# Covering an arginine-rich helical surface: mutations in a minibinder against a DUF3263 domain-containing protein

A protein surface crowded with arginines is awkward to cover. Each arginine carries a positive charge that is costly to bury without a partner, yet its long side chain also offers a greasy stem to pack against. When aromatic rings lie close by, a binder must serve both tastes at once, placing charge in some spots and hydrophobic bulk in others. The target here, the DUF3263 domain-containing protein from *Pseudoclavibacter alba*, poses this problem. The binder is a helical minibinder of 91 residues. Every structure and every gain, loss or lack of change described below is a computational estimate, not a laboratory measurement.

Target sequence: MELEQIIDVEHRFPRHSNRKSEHLRRMYGVSARRYYYELGRALDDGSMECVEPVLAHHLVRLRERRAEARQERRALRGRDPFLTHF

Starting binder sequence: SFEPQTDEERELMEVIEAQIEALKEALVNGPFSDEERKAILKAGAIAALNQVDDHADLPGVDDEEHLQAALDSVKQRFSELKKRVNEALSQ

Computed backbone of the complex, before any changes:
């Protein structure tokens, strides 16, 4: 997908949903997984920041917070009382 | 019970259910000790919970209560799996 198309999708559908996935499939012929891979690359290579710096910084902060939360859940999972009783 | 909010989430939960059924078959039919069964069940549960976490990393997935409900649903399914394996081996 082109960068302009990714930016348009994020402005129209800031949250993931079936409507977003249907829009991606219908308009661009891409799966949600393919779309988020391309979005991640546009954030990583700085191309989105050059054109839409506010959107890019927002998405980078969200990704960072989610990665931190995921890492914390995984670090605690080996000590989860539920799992230690198997 | 847990209700998926998207088709992607539904597909994830279906994959996890298939993994649970494969584990049930392997644990009931396999030549594992009790200690090996516990280790396999724990590893399987951790792997499934990590798959839910990987889904939650998609941009725009930010419903903390829904994520916790999905994680709890997976934990419940593995508790049921353990029960079913123990019942099958008692016969």

The target's site has three neighbourhoods. H16, S17, N18 and S21 form a polar edge, next to A32, R33 and Y36. R66, R70, R73 and R77 line a helix. F82, L83 and F86 make a hydrophobic end. In the starting binder, T6, D7 and E8 face the polar edge. Helix 2 runs past the arginines, with D53, D54 and D57 forming salt bridges to them. K38, L41 and A45, also in helix 2, pack on F86, while K75 and K82 of helix 3 reach D80 and H85. This binder is the first template.

## V61G and L71K

The first candidate carries two mutations. In the template, the binder's loop residue V61 only grazes target H16 and R66, and L71 in helix 3 has a similarly marginal contact with R73 and R77. The candidate is a poorer predicted binder, so the template stands. G61 makes no lasting target contact, and K71 places a positive charge near R73 and R77. Repulsion between like charges probably contributes, but the two mutations cannot be separated.

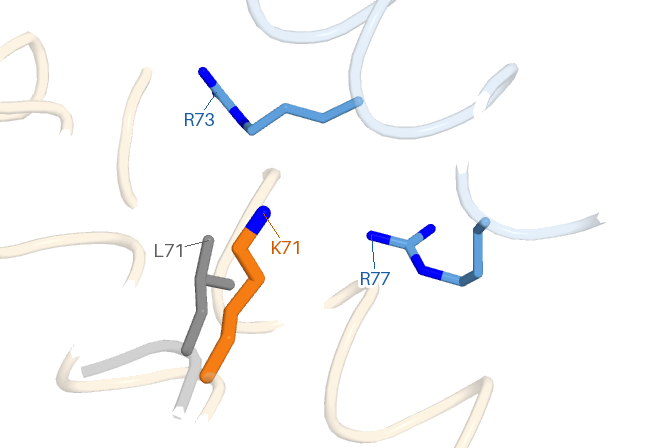
Close-up of L71K beside target R73 and R77, with the old side chain in gray, the new one in orange and the target's residues in blue. Here and below, any dashes link polar atoms that lie close in one sampled model; the text goes by what most predictions agree on, which may be fewer bonds.

## L49P

L49 sits in the binder's helix 2, where it packs on target R77 and L83. Replacing it with proline is predicted to be severely damaging, and the template is kept. P49 has no reliably placed contacts to read. Proline fits poorly within a helix, so the likely harm is to the binder's own helix as well as to the lost leucine packing.

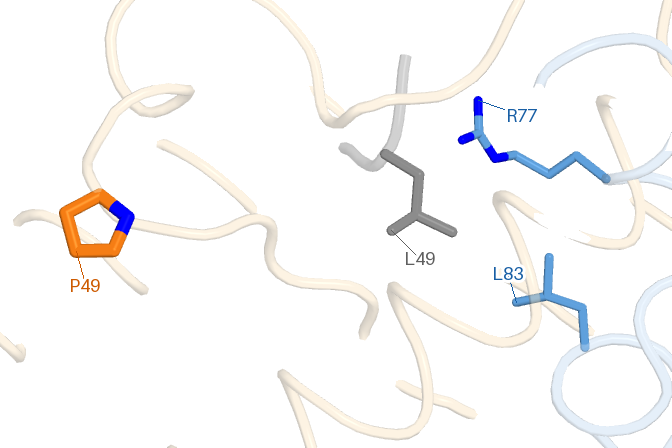
Close-up of L49P near target R77 and L83, with the variant laid onto the earlier design's pose.

## N50D

One turn or so of chemistry is at stake at binder N50 in helix 2, which hydrogen-bonds to target R74 and R77 and packs on R74. The mutation to aspartate is predicted to be tolerated, with no clear change in either direction, and it is not carried forward. D50 forms salt bridges with R74 and R77 and still packs on R74. One favourable polar arrangement seems to replace another, which may be why little changes.

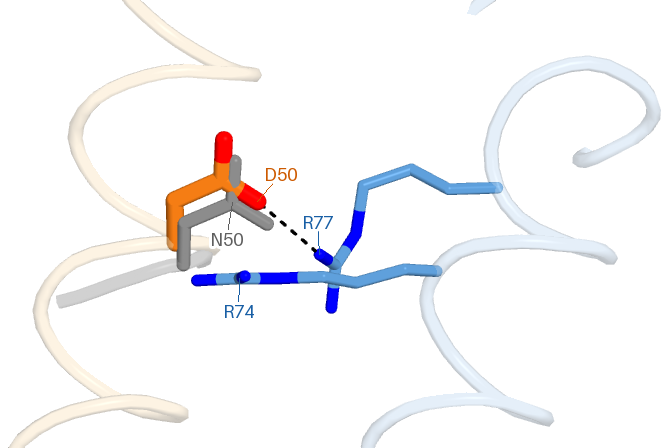
Close-up of N50D with target R74 and R77.

## E8S and K82G

Binder E8, in helix 1, hydrogen-bonds to target H16 and S21 and packs on A32. At the other end of the site, K82 in helix 3 hydrogen-bonds to the backbone of H85 and packs on F86. Shortening both side chains is predicted to impair binding, and the template is unchanged. Neither S8 nor G82 keeps a steady target contact. New contacts from the binder's K42 and F78 do not appear to compensate. Loss of reach is a plausible cause, though the share of each mutation is unknown.

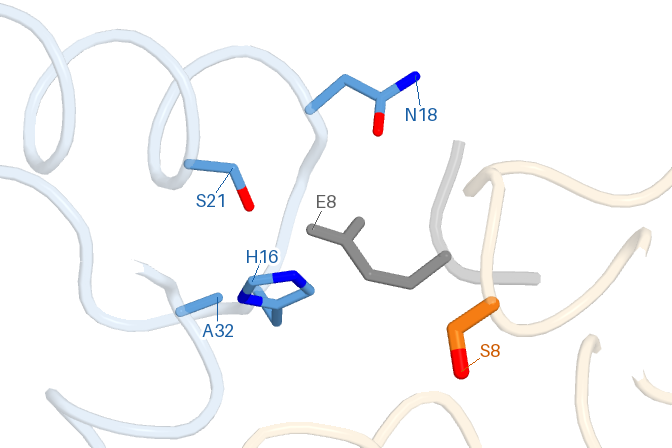
Close-up of E8S with target H16, N18, S21 and A32.

## E8K and A56V

This candidate reverses the charge at binder E8, whose contacts are again H16, S21 and A32 of the target. It also enlarges A56 in helix 2, which only brushes R66. The pair is expected to hurt binding, and the template remains. K8 packs on target R33, a residue of the same charge, while V56 finds no steady contact. Charge repulsion at position 8 is a reasonable suspect, but A56V is not excluded.

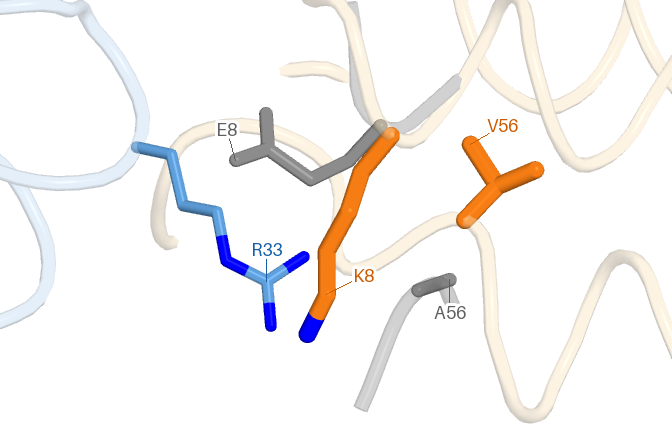
Close-up of E8K and A56V near target R33, with the old binder laid onto the new pose.

## D57E and L58W

Late in helix 2, binder D57 packs on and forms a salt bridge with target R70, and its neighbour L58 packs on Y36. Lengthening the acid and enlarging the hydrophobic residue is predicted to be harmless overall, so the template is not replaced. E57 barely meets R66 and R70. W58 still packs on Y36, and its backbone hydrogen-bonds to R66. The weaker acid contact may be offset by the gains at position 58, but the contacts do not settle this.

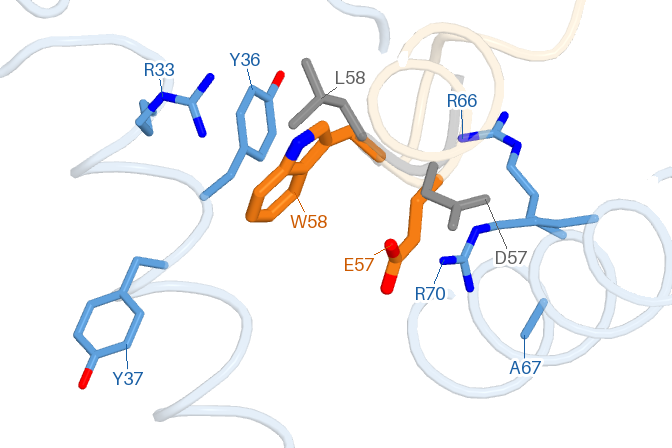
Close-up of D57E and L58W with target R33, Y36, Y37, R66, A67 and R70.

## Q5H

Binder Q5 lies in the loop before helix 1 and makes only slight contact with target N18. Histidine here is predicted to make no real difference, and the template carries on unaltered. H5 touches N18 just as lightly. A residue at the fringe of an interface has little to lose, which fits the result.

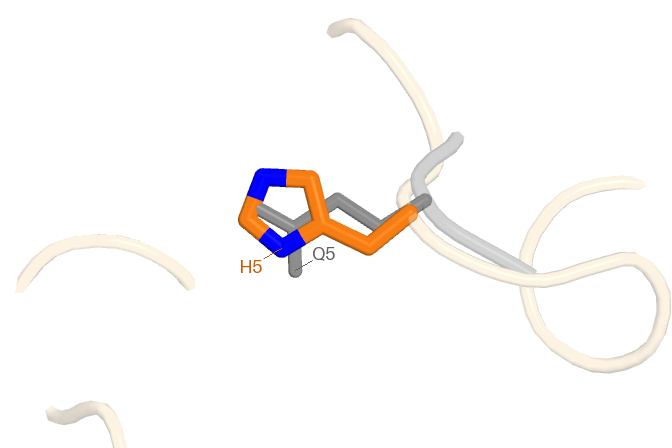
Close-up of Q5H on the binder, where no target residue is close enough to be drawn.

## E8A and G60Q

E8 appears again, with its hydrogen bonds to target H16 and S21, this time alongside G60. This loop glycine of the binder shares a backbone-to-backbone hydrogen bond with H16. Together, E8A and G60Q are predicted to be highly damaging, and the template holds. The new residues cannot be placed with any certainty, so their contacts offer no explanation. Alanine cannot make the glutamate's side-chain hydrogen bonds, which may account for part of the loss.

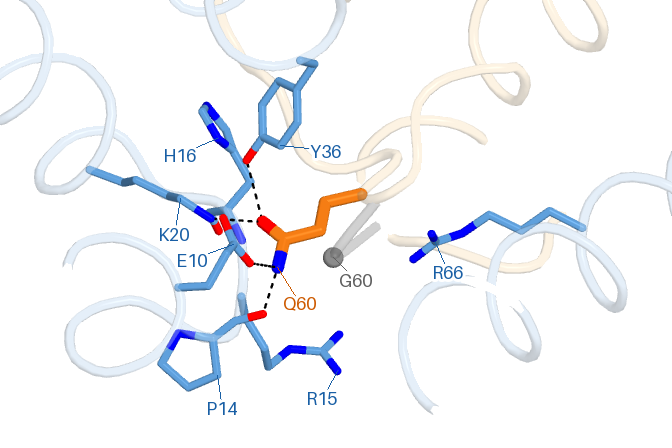
Close-up of G60Q with target E10, P14, R15, H16, K20, Y36 and R66.

## E8N

Here binder E8 changes alone, to a shorter, uncharged but still polar residue. The contacts at risk are those with target H16, S21 and A32. The candidate is a poorer predicted binder, and the template is retained. N8 has no dependable position in the model. The result shows that E8 itself matters in this template, probably through its polar contacts with H16 and S21.

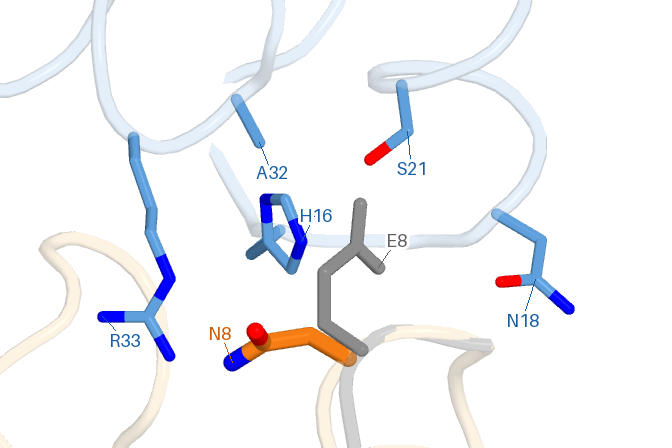
Close-up of E8N with target H16, N18, S21, A32 and R33.

## P59Y

P59 closes the binder's helix 2 and packs on target Y36 and L39. Tyrosine in its place is predicted to improve binding greatly, and P59Y enters the template. Y59 packs on H16, A32 and Y36, bridging the polar edge and the neighbouring helix. Nearby, L58 now packs on R33, and D62 forms a salt bridge with R66. A large aromatic side chain probably suits this mixed surface better than the compact proline.

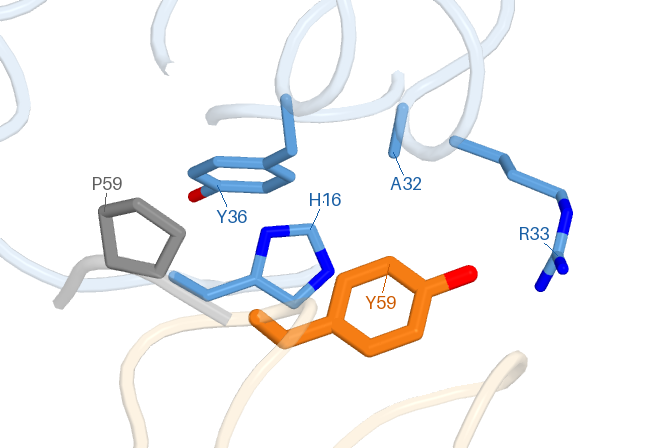
Close-up of P59Y with target H16, A32, R33 and Y36, with the old binder laid onto the new pose.

## Y59K

The same binder position is now tested with lysine, which puts the tyrosine's packing on H16, A32 and Y36 at stake. The mutation is predicted to be strongly harmful, and the template keeps Y59. K59 still packs on H16 and Y36 but not on A32, and the contacts of L58 with R33 and of D62 with R66 disappear. Lysine has no aromatic ring and adds positive charge to an already positive region, a likely reason for the loss.

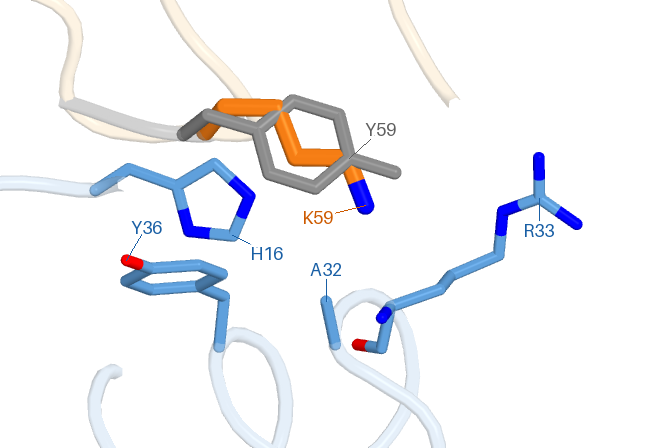
Close-up of Y59K with target H16, A32, R33 and Y36.

## L58Q and F78W

In the current template, binder L58 packs on target R33, and F78 in helix 3 packs on F82. The paired mutations are predicted to be tolerated, leaving the template as it is. Q58 only skims R33 and Y36, while W78 packs on F86 instead of F82. Exchanging one aromatic residue for another keeps a hydrophobic contact at this end, which may help explain the neutral result.

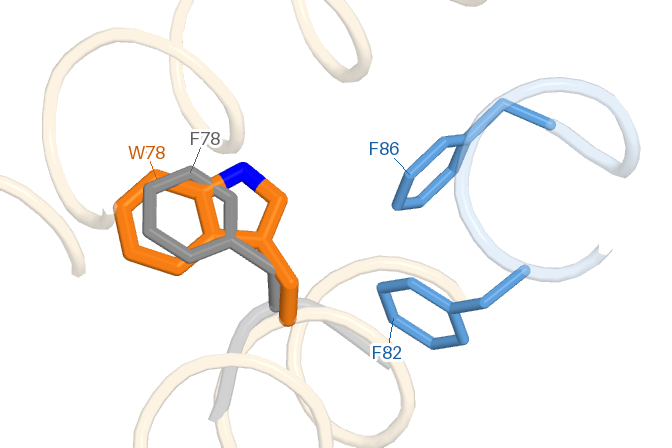
Close-up of F78W with target F82 and F86.

## D53E and V61I

Binder D53, midway along helix 2, packs on target R70 and forms salt bridges with R73, R74 and R77. V61 just touches R66. With the longer acid and the larger aliphatic residue, the candidate is a better predicted binder, and both mutations join the template. E53 keeps its salt bridges and packs more broadly, on R70, R73 and R74. I61 touches R66 as lightly as before. Retained negative charge with a longer side chain plausibly helps, though V61I may share the credit.

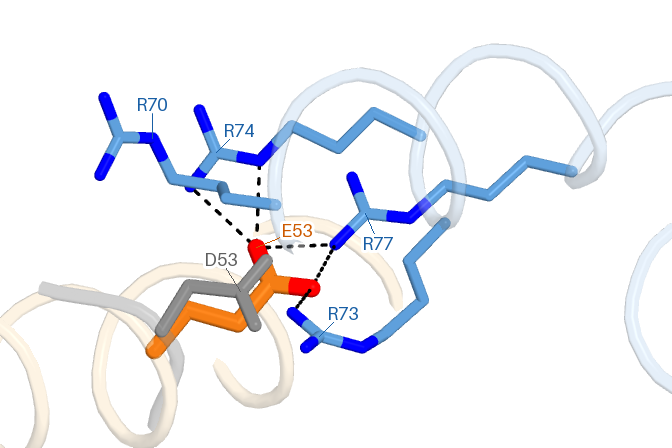
Close-up of D53E with target R70, R73, R74 and R77.

## Q5F and N50Y

This candidate places aromatic residues at binder Q5, which hardly touches target N18, and at N50, which hydrogen-bonds to R74 and R77. It is predicted to impair binding, and the template does not change. F5 has no steady contact. Y50 packs on R74 but loses the hydrogen bonds, and E53 no longer packs on R70. Bulk seems a poor substitute for polar contacts beside these arginines, with the caveat that Q5F may also contribute.

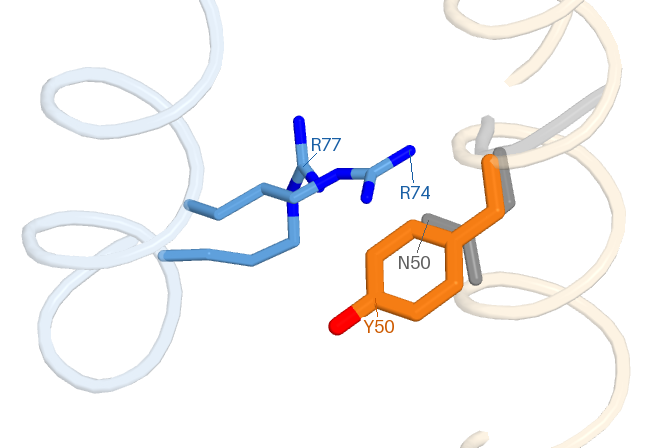
Close-up of N50Y with target R74 and R77.

## A70N and L71F

Both mutations lie in the binder's helix 3. A70 has no steady target contact, and L71 packs on target R73. The pair is expected to hurt, so the template is kept. N70 remains without a contact, F71 still packs on R73, and E53 loses its packing on that same arginine. The contacts do not clearly explain the poorer prediction.

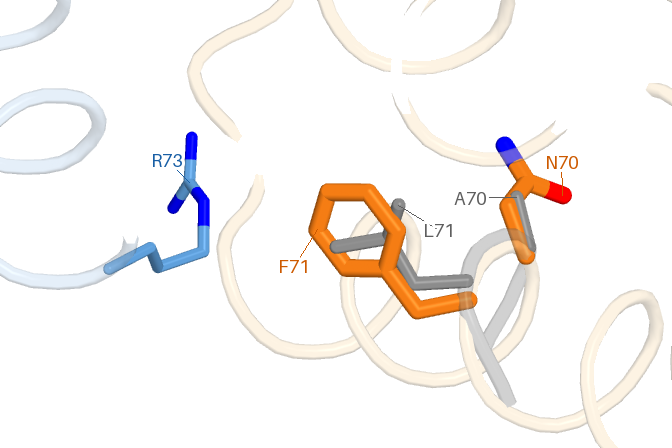
Close-up of A70N and L71F with target R73.

## Y59N and K82M

Binder Y59 packs on target H16, A32 and Y36, while K82 hydrogen-bonds to the backbone of H85 and packs on F86. Changing both is predicted to be very damaging, and the template stays put. N59 merely skims its old partners, and M82 keeps the packing on F86 without the hydrogen bond. The small, non-aromatic asparagine probably fills the site poorly, but K82M may add to the damage.

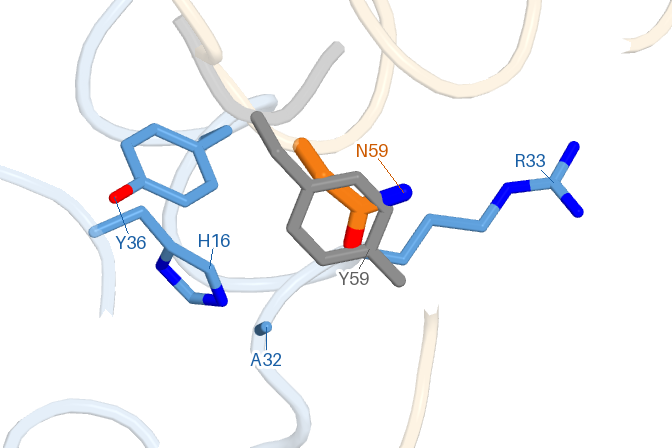
Close-up of Y59N with target H16, A32, R33 and Y36.

## I46L and N50D

I46, in the binder's helix 2, makes slight contact with target R77 and L83. N50 hydrogen-bonds to R74 and R77. The combined mutations are predicted to be advantageous, and the template takes up both. L46 packs properly on R77 and L83, and D50 forms salt bridges with R70 and R77. The acids also rearrange: D54 now pairs with R70, while E53 gives up its salt bridges to R74 and R77. Better hydrophobic packing and an added negative charge are both plausible sources of the gain, which cannot be divided between them.

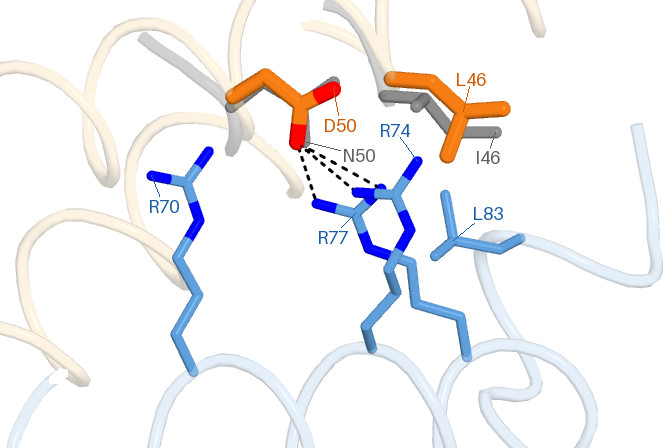
Close-up of I46L and N50D with target R70, R74, R77 and L83.

## E8T and K42F

In this template, binder E8 hydrogen-bonds to target H16 and S21, and K42 in helix 2 packs on F86. Replacing them with threonine and phenylalanine is predicted to be neutral, and neither mutation is adopted. T8 keeps a hydrogen bond to H16 and packs on it, while F42 packs on L83 and F86. Threonine's retained polar contact may soften the loss of glutamate, and F42 may compensate too.

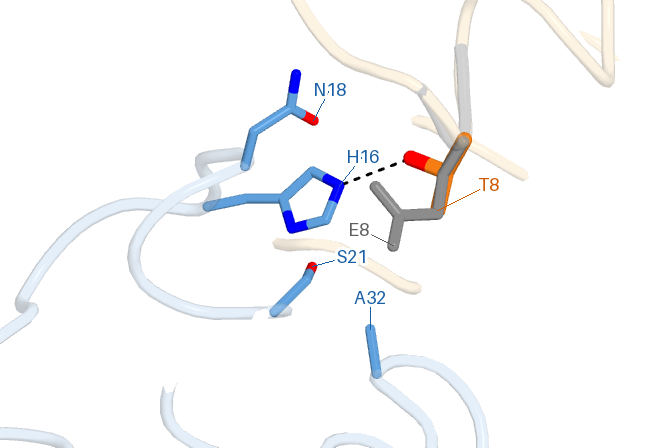
Close-up of E8T with target H16, N18, S21 and A32.

## Q5E and L46R

Binder Q5 grazes target N18, and L46 packs on R77 and L83. With glutamate and arginine in their places, the candidate is a poorer predicted binder, and the template is left intact. E5 still only grazes N18. R46 barely reaches L83 and loses its packing on R77. A positive side chain near another arginine is a likely liability, although Q5E changes at the same time.

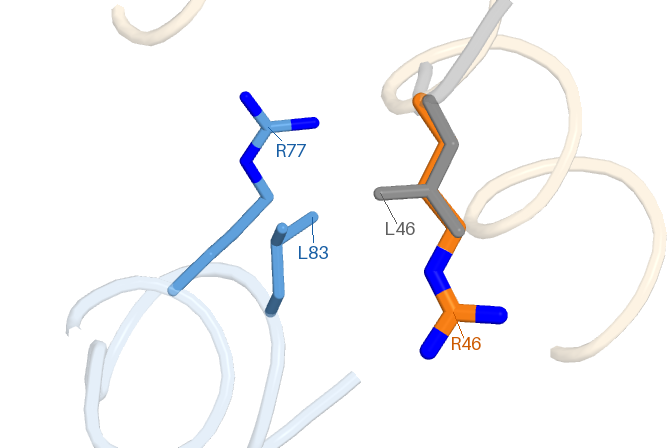
Close-up of L46R with target R77 and L83.

## The best design

The best design is the template carrying P59Y, D53E, V61I, I46L and N50D. It is a far better predicted binder than the starting design.

Final binder sequence: SFEPQTDEERELMEVIEAQIEALKEALVNGPFSDEERKAILKAGALAALDQVEDHADLYGIDDEEHLQAALDSVKQRFSELKKRVNEALSQ

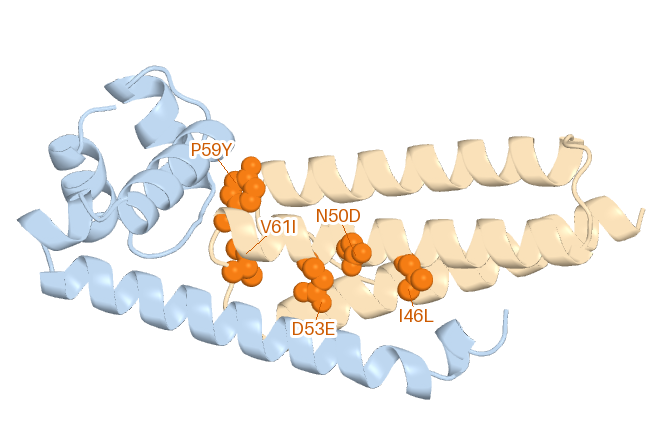
The whole final complex, with the target in pale blue, the binder in pale orange and the side chains that differ from the start as orange spheres.

## What this target wants from a binder

The predictions favor an aromatic residue at binder position 59, against target H16, A32 and Y36. Tyrosine is strongly preferred there to proline and to lysine, and asparagine also fares badly, though only alongside K82M.

Facing the target's arginines, they favor acids along helix 2, at positions 50, 53, 54 and 57. N50D alone is neutral and helps only in company with I46L, and the gain with D53E is shared with V61I. Next to this row, position 46 appears to want leucine against R77 and L83, and L49 should not become proline.

At the polar edge, E8 is worth keeping for H16 and S21. Asparagine alone is predicted to hurt, while threonine is tolerated together with K42F. At the hydrophobic end, L41, A45 and F78 cover F82 and F86, and K82 reaches H85. L41 and A45 are never varied, so their importance is inferred from contacts alone.

What to avoid is added positive charge facing the arginines. Y59K shows this most directly, and the pairs containing L71K, E8K and L46R agree without proving it. Positions at the fringe, such as Q5, offer little: histidine there changes nothing noticeable.